A nanobody against a Planctomycetaceae hydrogenase maturation protease

The starting design is a 114-residue nanobody that sits across a strand and a helix of its target, a hydrogenase maturation protease from Planctomycetaceae. All structures and binding outcomes here are computed predictions, not measurements.

Target sequence: MSEIRKQSRQPTMLIAGLGSSHGDDQFGWEVIDRLQGCDVRLKKITHSQALLNHLDTITHLIICDANSETSHEPGEIACYTWPQLPELQRIPASSHASSLTGTLELATETFPDLMKIHIWTVTGKNWEPLSSMSPQVLSAAKDVAELLQRNEIEPHTRGLQNPQFNRVGEFDA

Starting design: DVQLQESGGGLVQAGGSLRLSCAASGSVDSFFKMGWWRQAPGKEREFVARIYLGRITKLADSVKGRFTISIDSAENTLALQMNRLKPEDTAVYYCFARDPGDYWGQGTQVTVSS

This is the structural model for those sequences.
Amino acid sequence: MSEIRKQSRQPTMLIAGLGSSHGDDQFGWEVIDRLQGCDVRLKKITHSQALLNHLDTITHLIICDANSETSHEPGEIACYTWPQLPELQRIPASSHASSLTGTLELATETFPDLMKIHIWTVTGKNWEPLSSMSPQVLSAAKDVAELLQRNEIEPHTRGLQNPQFNRVGEFDA
Amino acid sequence: DVQLQESGGGLVQAGGSLRLSCAASGSVDSFFKMGWWRQAPGKEREFVARIYLGRITKLADSVKGRFTISIDSAENTLALQMNRLKPEDTAVYYCFARDPGDYWGQGTQVTVSS
């Protein structure tokens, strides 16, 4: 006598921009702004723990976040698949930012439907309070939005349509 | 484990062109980013060009307008088309890929004579 598990949940994607209004830390929010109108769930958040309020139906999570890693060039984009994630650093401002690593550990323990977590980062160099993004990071936000549309959102949407078409949906009645 | 092998280097007169290729043991379409760096004698290695997911290209200011980076999926290679070469472009050119680790080729020499 087996526990009858409910039908596998339909894949659902959330793209979250983690950021603030300070210099290059605006990157994640800028990516979200550039994705407005896409057929996926989008959220701007200011600290990683806010993710936990949005994960109860999510199977695919994408996080966009700037870091201060000096081993990369300013504006350099990277993508990591959890749990293969170097320690990400938030800006050194006096904000009360939570560790992304700790939040993702809790998320994977709490939300068993969460299948894939990708973290898209940019290396920032400007963290001055309320200043504008550097040109390199602003350009990277545009590039990340385009890459997400082409390589994550479009394939995800097609996957939903193909299995969810039920094949019947493709026929003209 | 990714293996990268550059080819196409050589000696060329200033104003000429060269096309470098980088063969990869894995699919070039699957890397998050690939690119080219170069190192002139006595200098630190410097960024030349990179491509993200075969679509978005970035070029160093010193080569913008002269160099083009691209993926050839049919040949499974990363290419660097170098036009209007200058003596300052003389260097060993390295192919690289990052996803998730760092992979470097052995390098190919480009020499631009005045």

Residues are numbered sequentially along each chain, without an antibody numbering scheme, and mutations always belong to the binder.

The target strand runs from G75 to T81. In the binder's CDR1, F32 rests on target I77, A78, C79 and W120, while K33 forms a salt bridge with target E76 and a hydrogen bond to the backbone of target I77. Binder R50 in CDR2 and R98 in CDR3 also meet target E76. Binder Y52 bonds to the backbone of target I77 and reaches across to L147 on the target helix, along which binder L53, R55, I56 and K58 lie.

Each trial mutates the best design so far, called the reference, and is compared with it. The starting design is the first reference.

Trial 1 checks F32M + K33F + Y52W + K58H, and the prediction is a large downgrade. The variant has no reliable modelled position on the target, so its contacts are unknown. Both replaced lysines form salt bridges in the reference, with target E76 and D143. Losing their charge is a plausible cost, but no single mutation can be blamed.

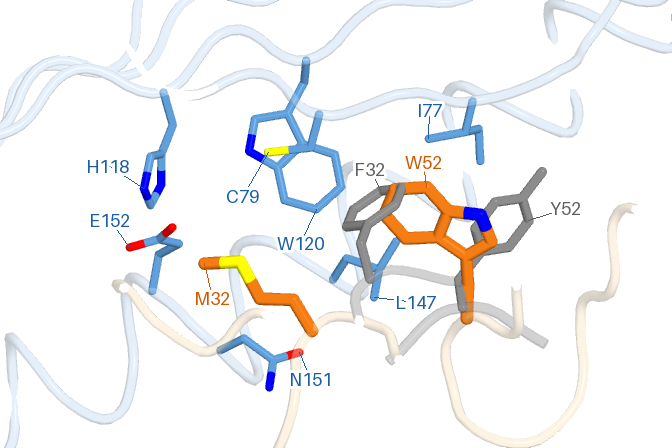
Y52W and F32M near target I77, C79, W120 and L147, with old side chains in gray, new ones in orange and target residues in blue. These views use one predicted model apiece and draw its polar contacts as dashes; the text follows the consensus of the predictions, so the two can differ.

In trial 2, with the reference as the baseline, F32S + R50K + Y52F + I56Y sharply lowers predicted affinity. Again the binder cannot be placed with confidence. Serine lacks the ring that covers the target's hydrophobic patch around W120, phenylalanine lacks the tyrosine hydroxyl for bonding to target I77, and position 56 brings more bulk to the target helix. Any of these could contribute.

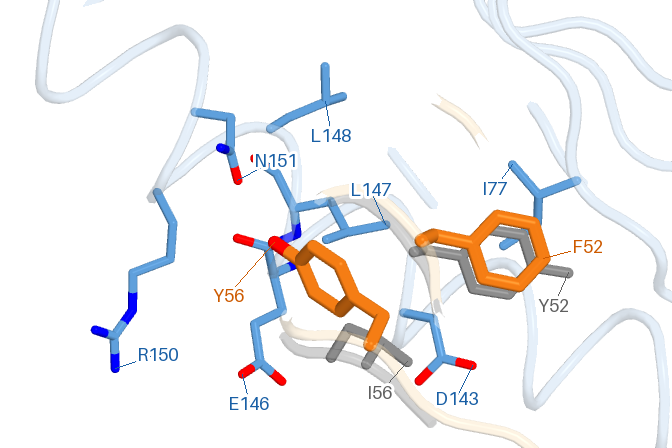
Y52F and I56Y laid onto the earlier design's pose, near target I77, D143, E146 and L147.

Upon Y52R + I56F + K58R + R98K in trial 3, the complex is predicted to form far less readily, and no dependable arrangement emerges. The lysine and arginine swaps preserve charge, so suspicion falls more naturally on binder positions 52 and 56, which both lean on target L147 in the reference. The trial cannot separate these effects.

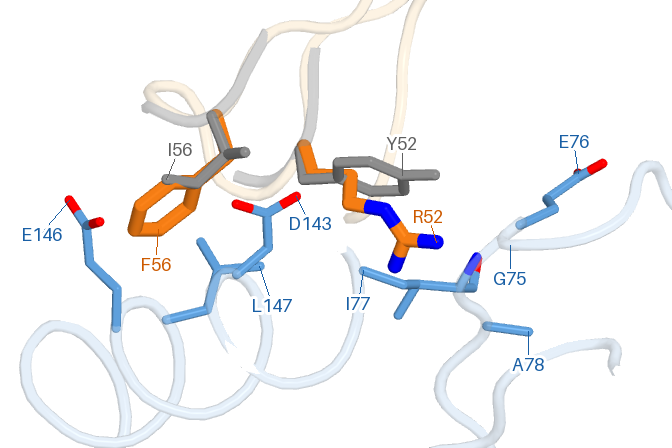
Y52R and I56F laid onto the earlier design's pose, near target E76, I77, D143 and L147.

In trial 4, the I56Y variant is predicted to be a far worse binder than the reference. Binder I56 fits against D143, E146 and L147 on the target helix, and this mutation alone leaves the placement uncertain. The site probably suits a compact, branched side chain and has little room for a long aromatic one.

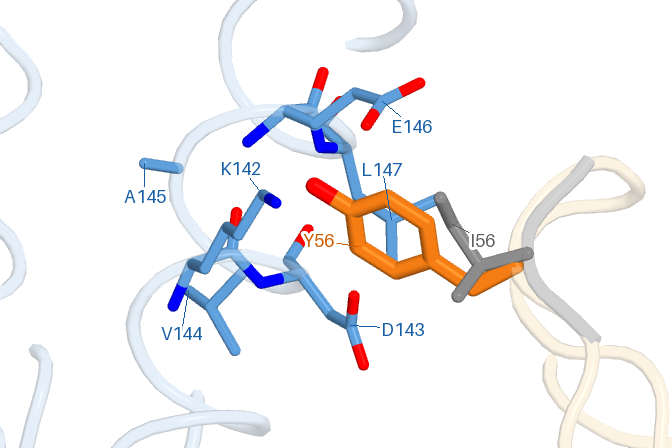
I56Y laid onto the earlier design's pose, near target D143, E146 and L147.

In trial 5, the expected effect of R98Q on affinity is strongly beneficial. Binder R98 forms a salt bridge with target E76, whereas Q98 lies against target A78 and hydrogen-bonds to the backbone of target C79. With binder K33 and R50 already near that glutamate, the arginine's charge may be redundant, and a neutral amide seems better matched to the strand's backbone. R98Q is carried forward into the reference.

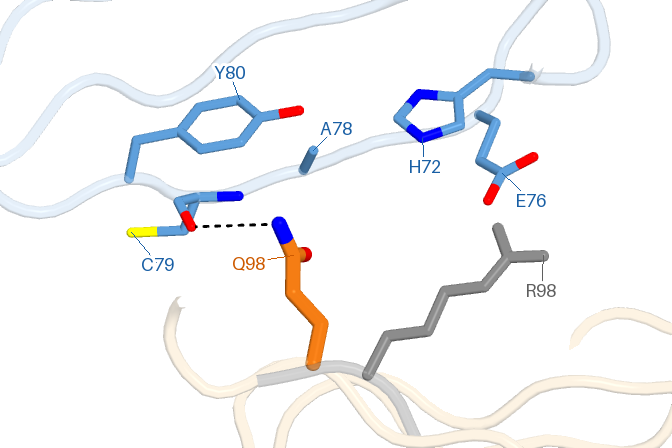
R98Q near target E76, A78 and C79.

Trial 6 checks D29F, which looks like a downgrade in the prediction. Neither the aspartate nor the phenylalanine keeps a steady hold on the target from this CDR1 position, so the contacts do not explain the loss.

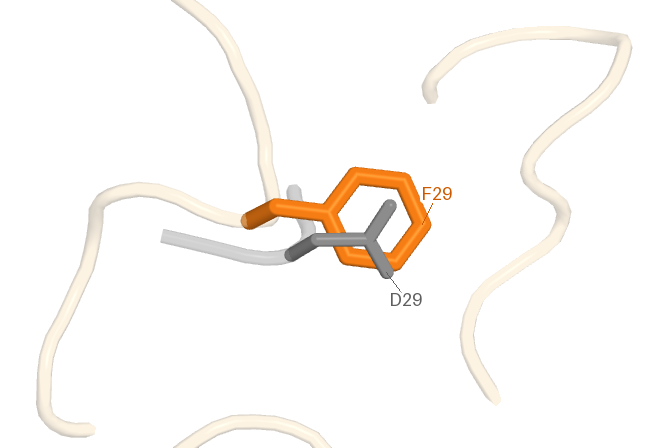
D29F, with no target residue close enough to be drawn.

In trial 7, against the reference, K33Q greatly lowers computed affinity. The glutamine hydrogen-bonds to target E76, but the salt bridge and the bond to the backbone of target I77 are gone. Binder Q98 also loses its bond to target C79. In this setting, the mutation seems to loosen the fit along the strand well beyond its own position, and the reference keeps its lysine.

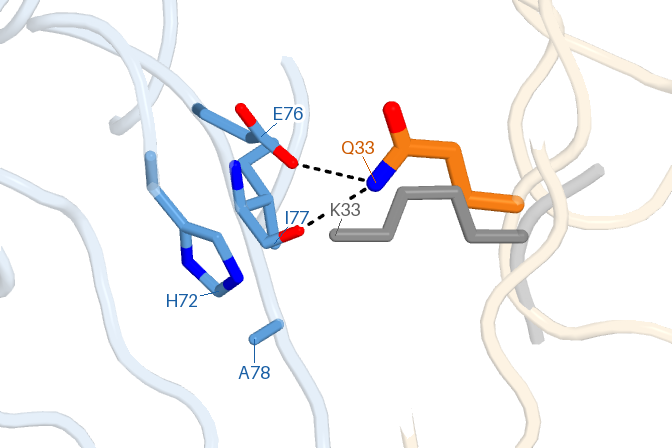
K33Q near target H72, E76, I77 and A78.

With I56R in trial 8, the complex is expected to form much less readily. An arginine might look attractive beside the acidic target residues D143 and E146, yet the variant finds no convincing position. Together with I56Y, this suggests that the close fit of isoleucine matters more here than complementary charge.

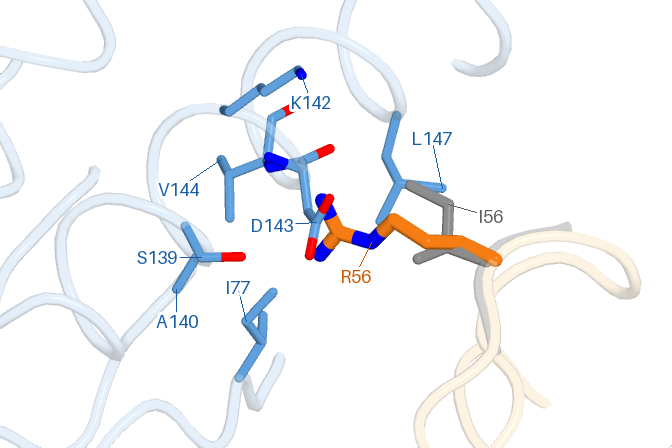
I56R laid onto the earlier design's pose, near target S139, D143 and L147.

The F32M variant of trial 9 is modelled as a worse binder than the reference. Methionine still touches target I77, C79 and W120 but loses target A78. It preserves hydrophobic character, though a flexible chain probably covers this patch less completely than a flat, rigid ring.

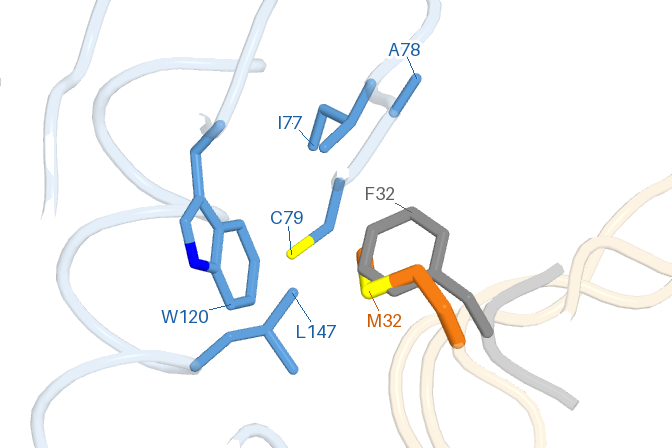
F32M near target I77, A78, C79 and W120.

In trial 10, S30A has no appreciable expected effect on affinity. This CDR1 residue makes no lasting contact with the target as either serine or alanine, which fits a hydroxyl that contributes little to the interface. The reference keeps S30.

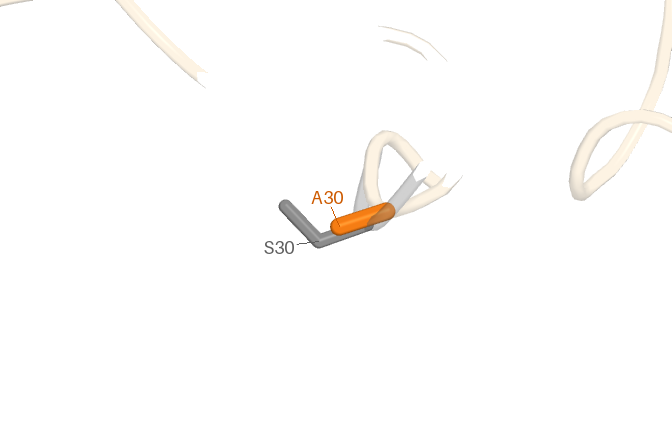
S30A, with no target residue close enough to be drawn.

Trial 11 checks F32G + R50F + R55K + I56G, and the computed result is a large downgrade. No trustworthy picture of the complex is available. The glycines remove side chains that rest on the target's strand and helix, and R50F takes away a positive charge beside target E76. Lost packing is a likely cause, though each mutation's share is unknown.

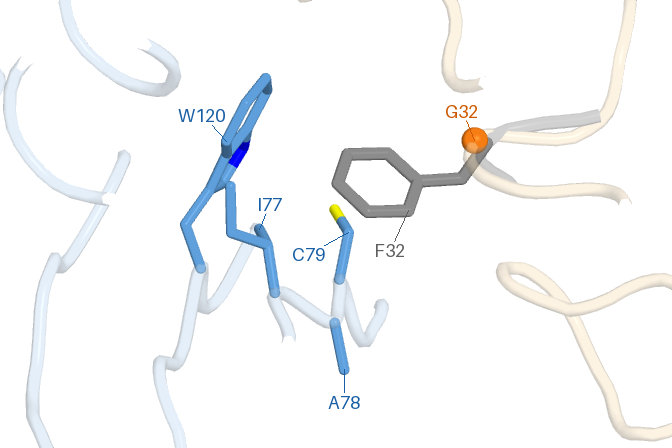
F32G laid onto the earlier design's pose, near target I77, A78, C79 and W120.

In trial 12, relative to the reference, Y52W steeply lowers predicted affinity. Binder Y52 both bonds to the backbone of target I77 and nestles against target I77 and L147. With tryptophan, the binder's position becomes uncertain. The larger ring system lacks the hydroxyl and may not fit between strand and helix, so being aromatic is apparently not enough.

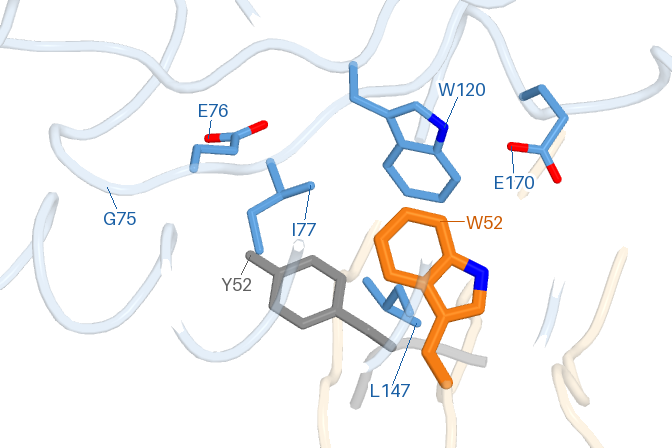
Y52W near target E76, I77, W120 and L147.

Upon P100T in trial 13, the complex is predicted to form about as readily as before. Binder P100 in CDR3 only grazes target C79 and Q84, and threonine merely brushes the latter. Binder Q98 loses its packing against target A78 at no evident cost. One marginal contact replaces another, and the reference keeps its proline.

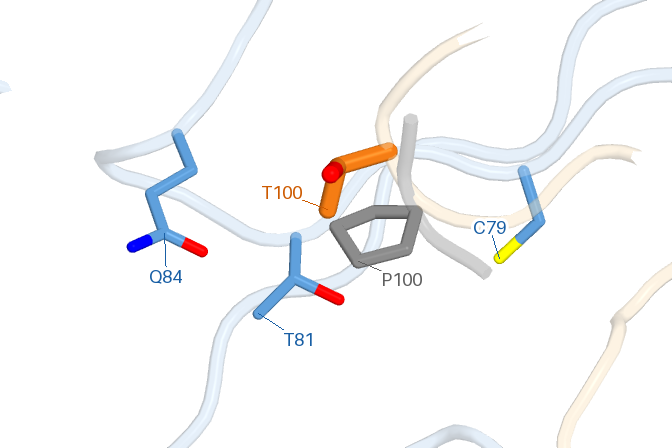
P100T near target C79, T81 and Q84.

In trial 14, the D29F + R55Q + D99W + P100S variant is predicted to be a better binder than the reference. Where binder D99 has no stable contact, W99 lies against target C79, T81, H118, F165 and V168. Binder S100 forms a backbone-to-backbone hydrogen bond with target C79, bonds to the backbones of target T81 and Q84, and rests against the latter. Serine has the backbone NH that proline lacks, which may help it pair with the strand. Threonine has one too and makes no such bonds in trial 13, so the surrounding changes or serine's smaller size probably matter as well.

At the helix, binder Q55 keeps the arginine's contacts with target L147 and R150, removes the like charge beside the latter, and adds a hydrogen bond to target N151. Binder F29, unfavorable alone in trial 6, only skims target Q164. The binder shifts as a whole, and its I56 loses contact with target E146. This trial cannot assign credit to any one mutation, and all four enter the reference.

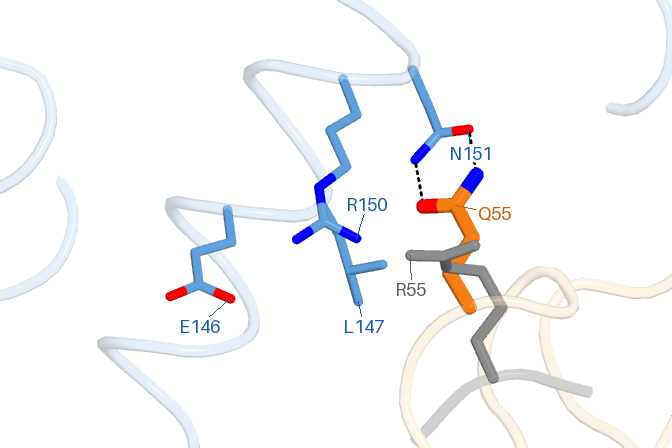
R55Q near target L147, R150 and N151.

In trial 15, the expected effect of F32Y on affinity is strongly detrimental. Tyrosine keeps target C79 and W120 and gains hydrogen bonds to target T81 and H118, but gives up target I77, A78 and F165. The binder shifts, and its W99 comes away from target C79, T81 and H118. The added hydroxyl appears to compete for the surface that the tryptophan occupies, showing how new hydrogen bonds can cost more in packing than they return.

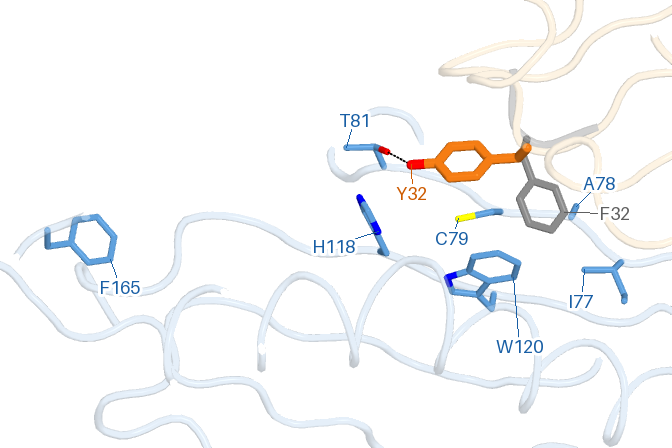
F32Y near target C79, T81, H118 and W120.

Trial 16 checks K33Q on the present reference, and the prediction is an upgrade. The salt bridge with target E76 again becomes a hydrogen bond, but unlike in trial 7, the glutamine keeps the bond to the backbone of target I77. Binder R50 also gains a salt bridge with E73 in a target loop, and binder D102 settles against target H72. The shifted fit from trial 14 may be what lets glutamine work, so a mutation can deserve another look once its surroundings change. K33Q joins the reference.

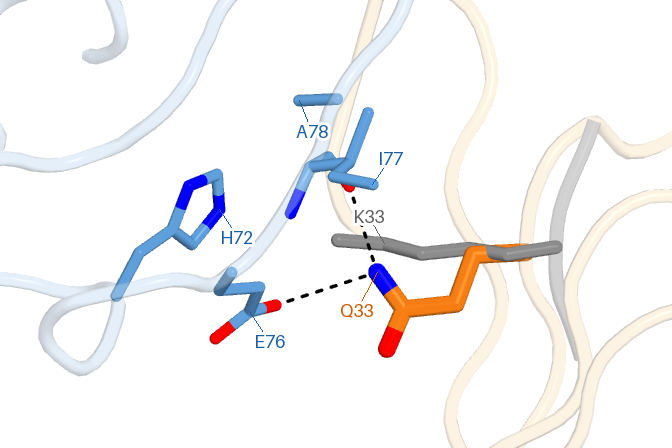
K33Q beside target H72, E76, I77 and A78.

In trial 17, with that reference as the baseline, W99D lowers predicted affinity. The tryptophan covers target C79, T81, H118 and F171, whereas the restored aspartate hardly reaches target C79. Binder S100 also stops packing against target Q84. Binder I56 and K58 regain contacts with target E146 and S139, respectively, without making up the difference. This reversal isolates position 99 and supports a contribution from the tryptophan itself, probably through its broad ring surface.

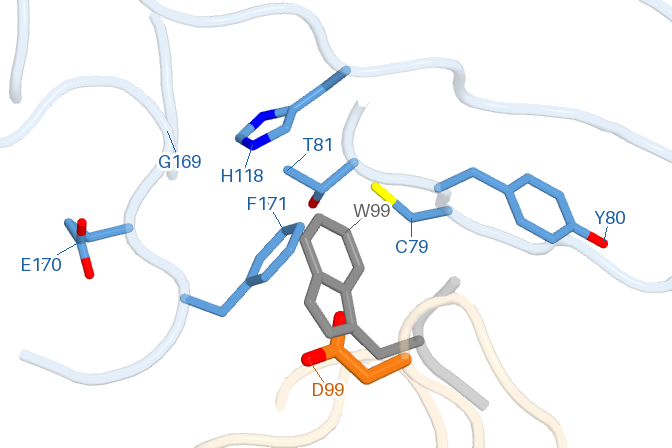
W99D near target C79, T81, H118 and F171.

Upon F32Y in trial 18, now alongside binder Q33, the complex is predicted to form far less readily. Tyrosine hydrogen-bonds to target T81 and loses target I77 and A78, while binder W99 again parts from target C79, T81 and H118. Seeing the same loss on two references strengthens the inference that the hydroxyl interferes with the tryptophan. The reference keeps F32.

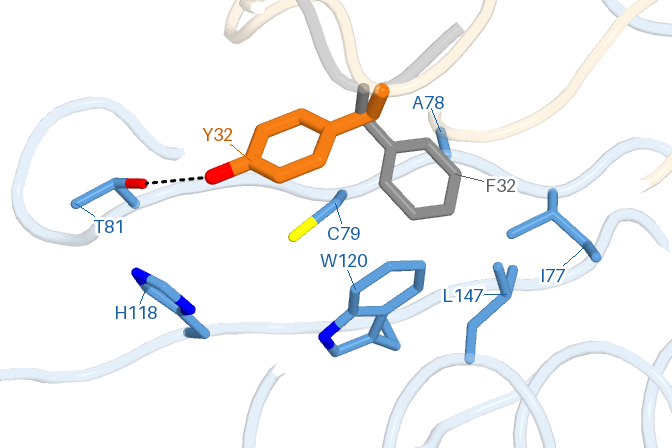
F32Y beside target I77, A78, C79, T81, H118 and W120.

The best design overall is the reference from trial 16, carrying D29F + K33Q + R55Q + R98Q + D99W + P100S. It is predicted to bind far better than the starting design, and its interface is modelled with confidence.

Final design: DVQLQESGGGLVQAGGSLRLSCAASGSVFSFFQMGWWRQAPGKEREFVARIYLGQITKLADSVKGRFTISIDSAENTLALQMNRLKPEDTAVYYCFAQWSGDYWGQGTQVTVSS

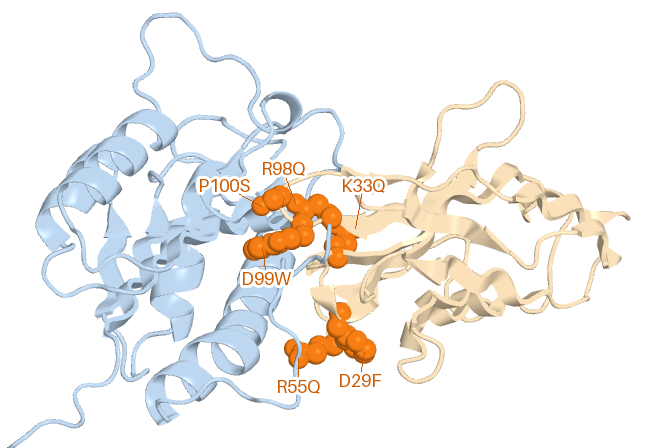
The whole final complex, with the target in pale blue, the binder in pale orange and the side chains that differ from the start as orange spheres.

Against this target, the predictions favor a binder that hydrogen-bonds along the strand's backbone and covers the adjacent surface with aromatic rings. Binder Y52 and Q33 bond to target I77, Q98 to target C79, and S100 to target C79 and T81. Glutamine is strongly preferred to arginine at binder position 98, but beats lysine at 33 only in the setting where it keeps its backbone bond. Phenylalanine is favored at binder position 32, over target I77 and W120, with tryptophan at 99 over target T81 and H118.

At the helix, the favored design has a compact isoleucine at 56 against target L147, a lysine at 58 paired with target D143, and a neutral glutamine at 55 beside target R150. Binder R50 pairs with target E73 and E76. The choices at 50, 55, 58 and 100 are less certain, since none is isolated by a trial. The predictions argue against long or bulky side chains at binder position 56, tryptophan at 52, aspartate at 99, methionine or tyrosine at 32, and replacing several central contact residues at once.